Q: How does an antibody grip a site that mixes charged helical side chains, exposed strand backbone and loops? The target is the Tctex-type dynein light chain of Dictyostelium discoideum.

Target: MSTEIDQPFVVEEILTIIKEAVEISLQNTVYQHKQVPQWTQSIIDHSLKKISELNNKSYKYIVNCLIFQKTGAGFHTASSCLWDSANDGSCSYRWENKSMHCIISVFGCKI

Starting Fv: VH: QVQLVQSGAEVKKPGASVKVSCKASGYTFTNYIIHWVRQAPGQGLEWMGYIITSRGTPKYNEKFKGKATMTSDTSASTAYMELSSLRSDDTAVYYCARISSTSLAFLYWGQGTTVTVSS VL: DIVMTQSPSTLSASVGDRVTITCKASQSVGSMLAWYQQKPGKAPKLLISDASNLQSGVPSRFSGSGSGTEFTLTISSLQPDDFATYFCQQDYSTPYTFGQGTKLEIK

Co-folded model of the target and the binder:
């Protein structure tokens, strides 16, 4: 459409997608080091596929997925963006079960 | 800091309408949907629907289709809900709410707007 | 619509008690379950998202567990500030629905 109006980054849409991606790949699992690369790939691929279905061509997206075992060790992560706060956006979802944590972050930058 | 500030209490007669406002601040208004939740006196919480602020597109709980009209004004960072053909069982506190950036649960709530419908 | 049923409807307890409130969904909602605290005249306050994720600033005596159709909110050592009404809510599918509430009263 001509007024292919640039749609802003809508957090709820992205958050719904990444929550679903984690639940599908990790529900009923126990941490297994050999499986983690496959699980992270599945979560990212699901997320990117669903984000692409939003058909928001004015944005580029970055999906980052961390899975790590619950061992009692501390973990901290942070991000900062030098970007256009009026148009760009991000969200993240933290999931856990008895054996592991998963953190998925999505960044959307308007081009 | 994120804030949702609602318009003040209203007393209306049956058959009238009322328009409740929810002014957002502390974030980019179009990045988040605004939800509406009601609570009748002494009762639980009921999700009424939402407005996609960037598109002006509402989604209604079927129970409130025809009763509620949800709109937004992006230039004013304000969401609105209009209730039409008011009846006494529309008496309630009406809240606007927004999720966090990390969950679909409602982290931010307006202070509530009491609408009283009596003859 | 997904029906959320809380039990008990009213709970009397003393300061220091361990209390548990349950919430049952009429169909699976995965982990997409929130808990709110509400005091008279105030908006609900989010305590727990995604069944078990404690919100920042919420005391660690609050915890949540469960998945699928059964969920619990636990307060490990009840404090005077905890006397309020508690609601569960599914955010799995629209219409989003709340439990009927559990009023926690001083015994």
């Amino acid at each position: 459409m001509s007024t292919e109006i640039d749609q802003p980054f809508v957090v709820e849409e992205i958050l719904t997608i990444i929550k679903e991606a984690v639940e599908i790949s990790l529900q009923n699992t126990v941490y297994q080091h050999k499986q983690v690369p496959q699980w992270t790939q599945s979560i990212i691929d699901h997320s990117l596929k669903k984000i692409s279905e939003l058909n928001n061509k004015s944005y580029k997206y970055i999906v980052n997925c961390l899975i790590f075992q619950k061992t009692g060790a501390g973990f901290h992560t942070a991000s900062s963006c030098l970007w256009d706060s009026a148009n760009d956006g991000s969200c993240s979802y933290r999931w856990e079960n008895k054996s592991m944590h998963c953190i998925i972050s999505v960044f959307g930058c308007k081009i | 800091q994120v804030q949702l500030v609602q318009s003040g209490a209203e007393v209306k007669k049956p058959g009238a309408s009322v328009k409740v406002s929810c002014k957002a601040s502390g974030y980019t208004f179009t990045n988040y949907i605004i939800h509406w939740v009601r609570q009748a006196p002494g009762q639980g919480l009921e999700w009424m629907g939402y407005i996609i602020t960037s598109r002006g597109t509402p989604k209604y709980n079927e129970k409130f289709k025809g009763k509620a009209t949800m709109t937004s004004d992006t230039s004013a960072s304000t969401a609105y809900m209009e209730l039409s053909s008011l009846r006494s069982d529309d008496t309630a506190v009406y809240y606007c709410a927004r999720i966090s950036s990390t969950s679909l649960a409602f982290l931010y709530w307006g202070q509530g707007t009491t609408v009283t419908v009596s003859s | 619509d997904i029906v959320m049923t809380q039990s008990p409807s009213t709970l009397s307890a003393s300061v220091g008690d361990r209390v548990t409130i349950t919430c049952k969904a009429s169909q699976s909602v995965g982990s997409m379950l929130a808990w709110y605290q509400q005091k008279p005249g105030k908006a609900p306050k989010l305590l727990i998202s995604d069944a078990s994720n404690l919100q920042s600033g919420v005391p660690s005596r609050f915890s949540g567990s469960g998945s699928g159709t059964e969920f619990t909110l636990t307060i490990s050592s009840l404090q005077p500030d905890d006397f309020a009404t508690y609601f569960c809510q599914q955010d799995y599918s629209t219409p989003y629905t709340f439990g009927q509430g559990t009023k926690l009263e001083i015994k």

A: It needs partners for both charges and backbone groups. Every structure and outcome here is computed, and none is confirmed by experiment. Binder residues carry VH or VL, unprefixed residues are the target's, and numbering runs sequentially along each chain. Initially, VH N31 and VH S101 bond backbone to backbone with V11 and S92, VH H35 hydrogen-bonds to E12, and salt bridges join VH R55 to E13 and VL D50 to K19.

Q: Assume VH S101->N and VL G30->S are introduced. Is binding predicted to drop?

A: No, it's predicted to rise, and this becomes the current lead. In CDR-H3, asparagine keeps the contacts with C91 and S92, and its longer polar side chain comes with a hydrogen bond to the S90 backbone. In CDR-L1, serine bonds to E23, where glycine has no stable contact. Either swap could be responsible.

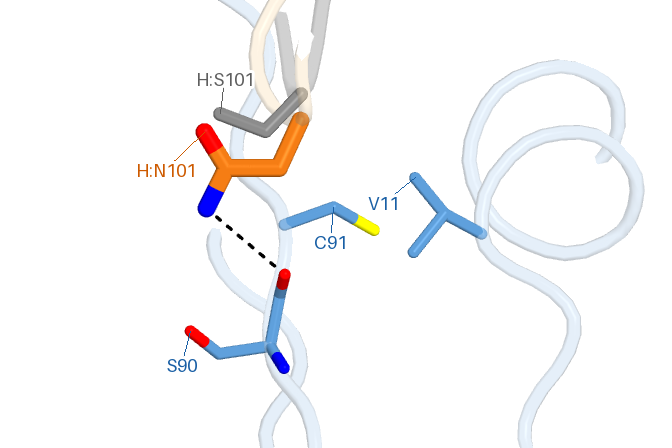
VH S101->N beside V11, S90 and C91, with the old side chain gray, the new one orange and target residues blue. The close-ups each come from a single predicted structure, whose polar contacts are dashed; only those that persist from model to model count as bonds in the text.

Q: Is VH N31->I with VH T102->V harmful or helpful?

A: Neither, by prediction, so the current lead stands. Isoleucine in CDR-H1 loses the hydrogen bond to F9 but keeps the backbone link to V11. VH position 102 only grazes L15 and S92 with either side chain, which may explain its tolerance.

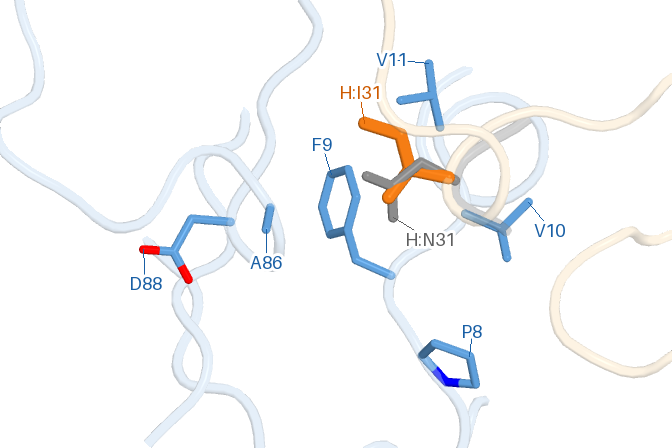
VH N31->I near P8, F9, V10 and V11.

Q: What happens to binding with VH N101->I and VH L104->T?

A: It's expected to go down, and both swaps are dropped. Isoleucine lacks the amide and loses the S90 bond. Threonine still touches L15 and hydrogen-bonds to K19, but gives up leucine's packing against E12 and K19. Either CDR-H3 loss could matter.

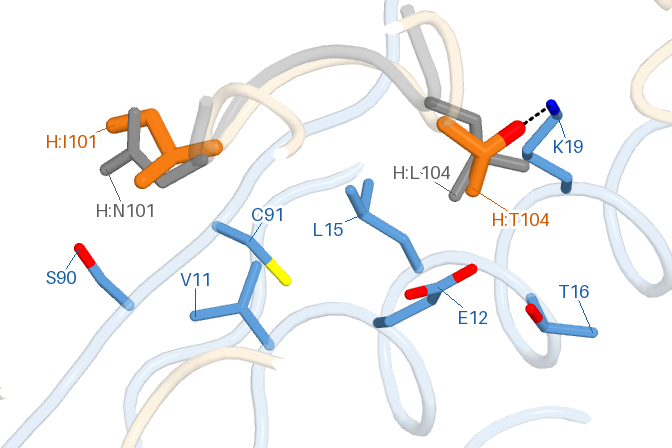
VH N101->I and VH L104->T with E12, L15, K19, S90 and C91.

Q: Is VH N31->R with VH N101->S likely to strengthen binding?

A: No, it's predicted to weaken it, so the current lead stays. Arginine lies against F9 and V11 and reaches the backbone of S85, A86 and D88, though the F9 hydrogen bond goes. Serine loses the S90 and C91 contacts, and VH L104 leaves K19. The new loop bonds apparently cannot compensate.

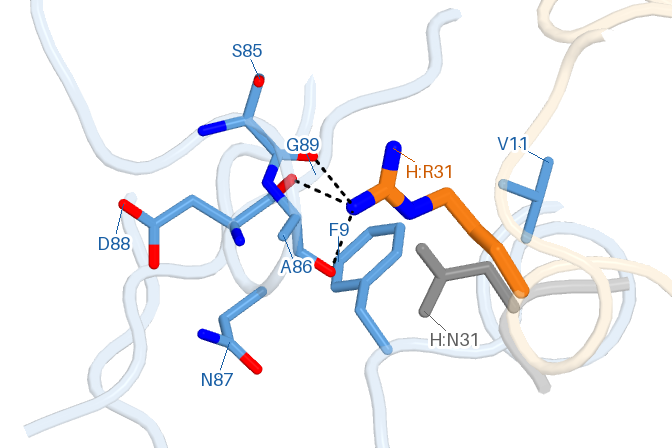
VH N31->R with F9, V11, S85, A86 and D88.

Q: Does VL D50->Y give better affinity than the current lead has?

A: No, predicted affinity is about equal, and the swap isn't kept. This CDR-L2 position trades its K19 salt bridge for packing and hydrogen bonds with Y93 and W95. Elsewhere, VH R55 switches from E13 to E4. Aromatic contact plausibly offsets the lost charge pair.

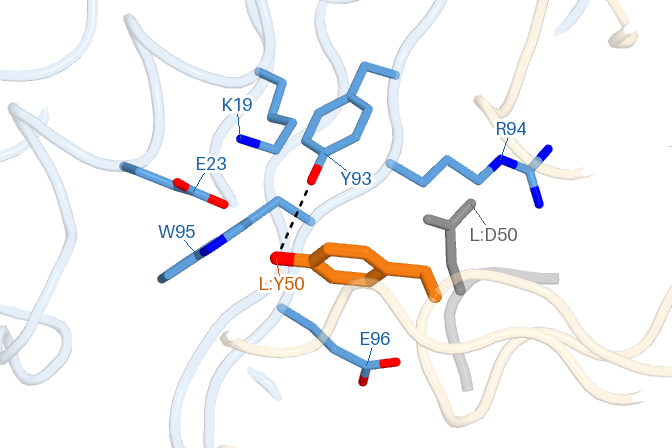
VL D50->Y among K19, Y93 and W95.

Q: Suppose VH T30->I and VH S103->M go in. Is binding predicted to drop?

A: Yes, it's predicted to drop, so neither stays. Isoleucine in CDR-H1 rests against P8 as threonine does, and methionine in CDR-H3 only brushes L15, like serine. However, VH N101 loses its S90 bond and VH L104 loses K19, suggesting that the added bulk disturbs CDR-H3.

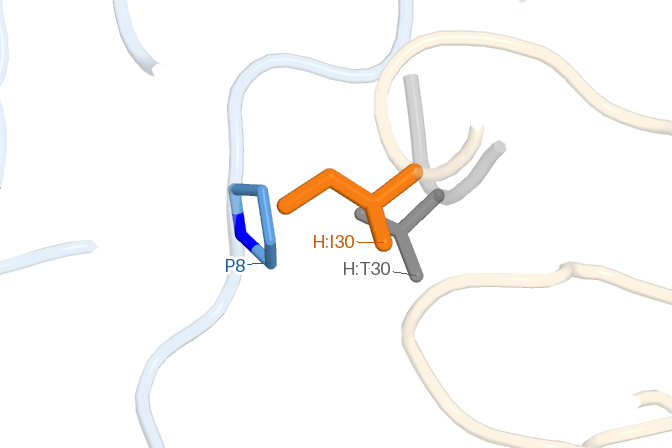
VH T30->I next to P8.

Q: Is VH T30->Y with VL D50->Y harmful or helpful?

A: Apparently neither in the prediction, and the current lead is unchanged. VH Y30 keeps the P8 contact and adds hydrogen bonds to N87 and the A86 backbone. VL Y50 again exchanges K19 for Y93 and W95. The extra bonds may barely repay the cost of displacing water.

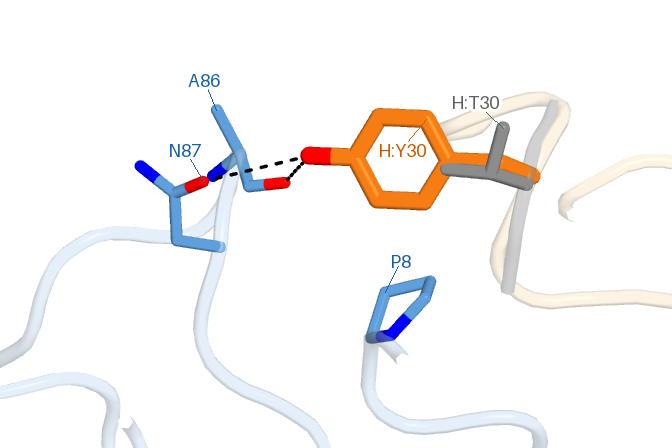
VH T30->Y with P8, A86 and N87.

Q: What happens to binding in the trial of VL S31->Q and VL Y92->R?

A: It's expected to go up, and both join the current lead. Glutamine in CDR-L1 reaches W95, whereas the shorter serine has no lasting contact. Neither residue at VL position 92, in CDR-L3, holds the target steadily here, but neighbouring VL D91 gains a salt bridge with K19. The benefit could be direct, indirect or both.

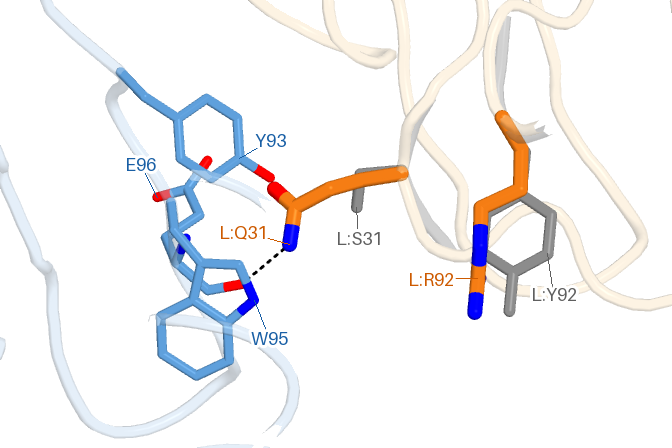
VL S31->Q and VL Y92->R with Y93, W95 and E96.

Q: Is VH S100->L likely to strengthen binding?

A: No, modelled binding weakens, so serine stays. This CDR-H3 serine only skims V11, and leucine only skims L15. Meanwhile, VH L104 and VL D91 both lose K19, and VH R55 loses its Q7 bond. The larger side chain may shift its neighbours without finding useful packing itself.

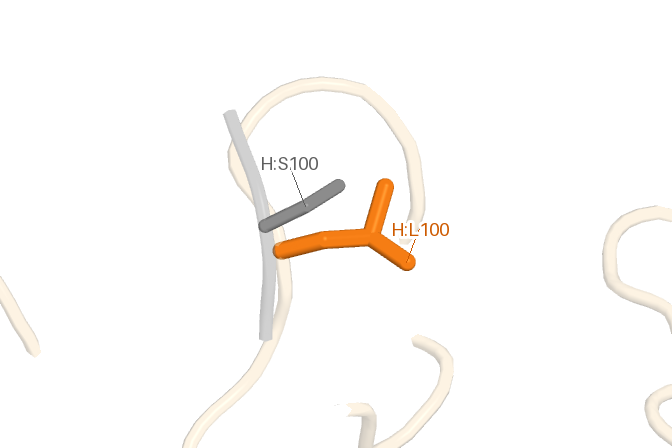
VH S100->L, with no target residue close enough to draw.

Q: Does VL Q31->I give better affinity than the current lead has?

A: No, predicted affinity is poorer, and glutamine is retained. Its packing against W95 gives way to glancing contacts with E23, Y93 and W95. Like serine, isoleucine probably lacks the reach to settle against that ring.

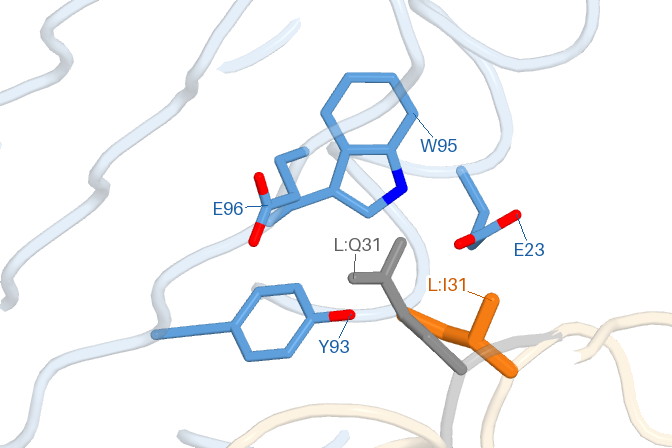
VL Q31->I near E23, Y93, W95 and E96.

Q: Assume VH T53->P and VH P58->T are introduced. Is binding predicted to drop?

A: Yes, a slight drop is predicted, and neither is kept. These CDR-H2 positions make no stable target contact before or after. Yet VH L104 loses L15, VL S30 loses E23 and VL D91 loses K19, while VL N53 gains R94. Moving a proline may reshape the loop, but the cause is unclear.

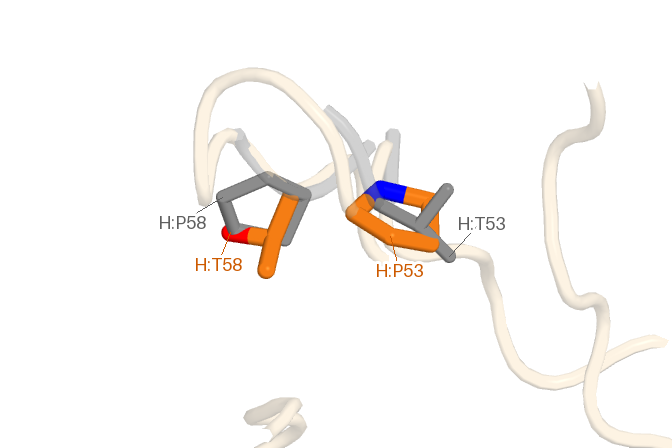
VH T53->P and VH P58->T, with no target residue within drawing range.

Q: Is VH P58->T with VL V29->I harmful or helpful?

A: Neither, as computed, so the current lead holds. Neither position engages the target with the old or new side chain. VH R55 loses its Q7 bond while VH contacts appear with S2, E4 and I5, apparently to no net effect.

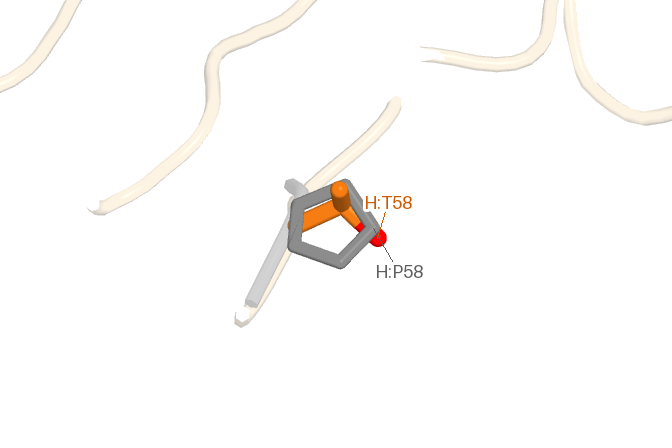
VH P58->T, with no target residue near enough to show.

Q: What happens to binding if VH N31->R and VH N101->S are made on this current lead?

A: It's expected to go down again, and the pair is discarded. Arginine trades the F9 hydrogen bond for bonds to the S85 and D88 backbone. Serine keeps C91 and S92 this time, but the S90 bond is missing in both trials of this pair.

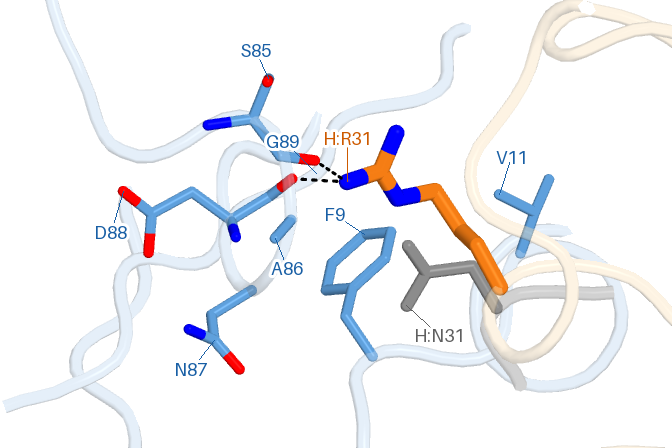
VH N31->R beside F9, V11, S85, D88 and G89.

Q: Is VL M32->S likely to strengthen binding?

A: Yes, that's the prediction, and it enters the current lead. Methionine in CDR-L1 merely leans against K19, whereas serine hydrogen-bonds to it. A small hydroxyl-bearing side chain probably suits a lysine already paired with VL D50 and VL D91.

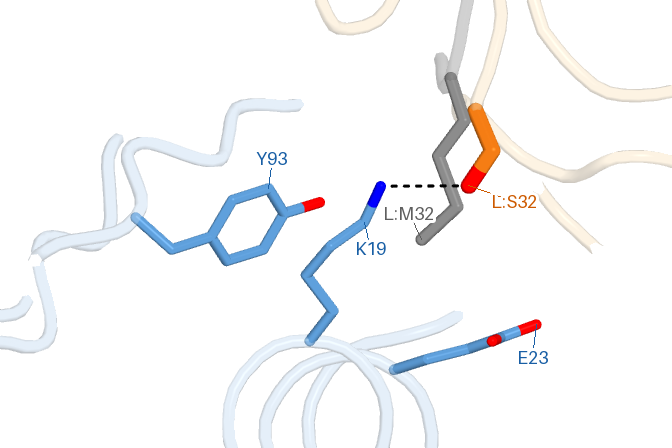
VL M32->S with K19, E23 and Y93.

Q: Does VH N31->R alone give better affinity than the current lead has?

A: No, predicted affinity is about equal, so asparagine stays. Arginine keeps V11 and bonds to the backbone from S85 through D88, but the F9 bond disappears, as does the bond from VH H35 to E12. This neutrality points to VH N101->S as the liability in the paired trials, although the backgrounds differ.

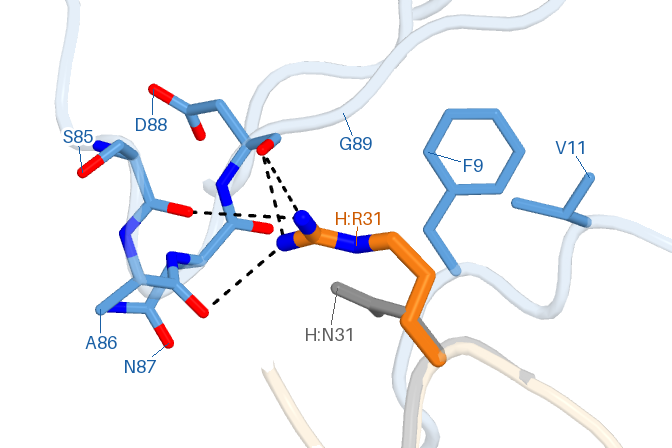
VH N31->R with F9, V11 and S85 through G89.

Q: Which design comes out best overall?

A: The one carrying VH S101->N, VL G30->S, VL S31->Q, VL M32->S and VL Y92->R. It's predicted to bind far better than the start, with a confidently modelled interface.

Final Fv: VH: QVQLVQSGAEVKKPGASVKVSCKASGYTFTNYIIHWVRQAPGQGLEWMGYIITSRGTPKYNEKFKGKATMTSDTSASTAYMELSSLRSDDTAVYYCARISNTSLAFLYWGQGTTVTVSS VL: DIVMTQSPSTLSASVGDRVTITCKASQSVSQSLAWYQQKPGKAPKLLISDASNLQSGVPSRFSGSGSGTEFTLTISSLQPDDFATYFCQQDRSTPYTFGQGTKLEIK

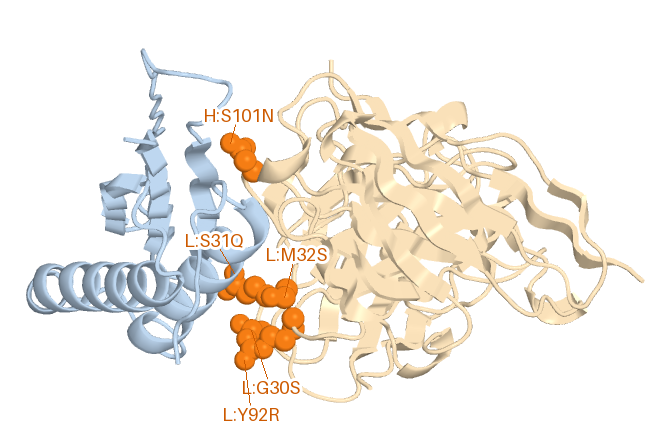
The whole final complex, with the target pale blue, the binder pale orange and side chains that differ from the start as orange spheres.

Q: What does this target want from a binder?

A: The predictions favor well-placed polar groups: an amide at VH 101 along S90 to S92, a long polar side chain at VL 31 against W95, and a small hydroxyl at VL 32 joining VL D50 and VL D91 around K19. In the final model, VL R92 pairs with E23, while VL S30 no longer holds it. VH H35, VH I33 and VH I99 surround E12, VH R55 pairs with E13, and VH L104 supplies nonpolar packing across E12, L15 and K19. VH 31 tolerates varied side chains, all keeping the backbone bond to V11.

The predictions disfavor leucine at VH 100, isoleucine at VL 31, and combinations that give up the S90 bond. Adding contacts around S85 to D88 brings no predicted gain.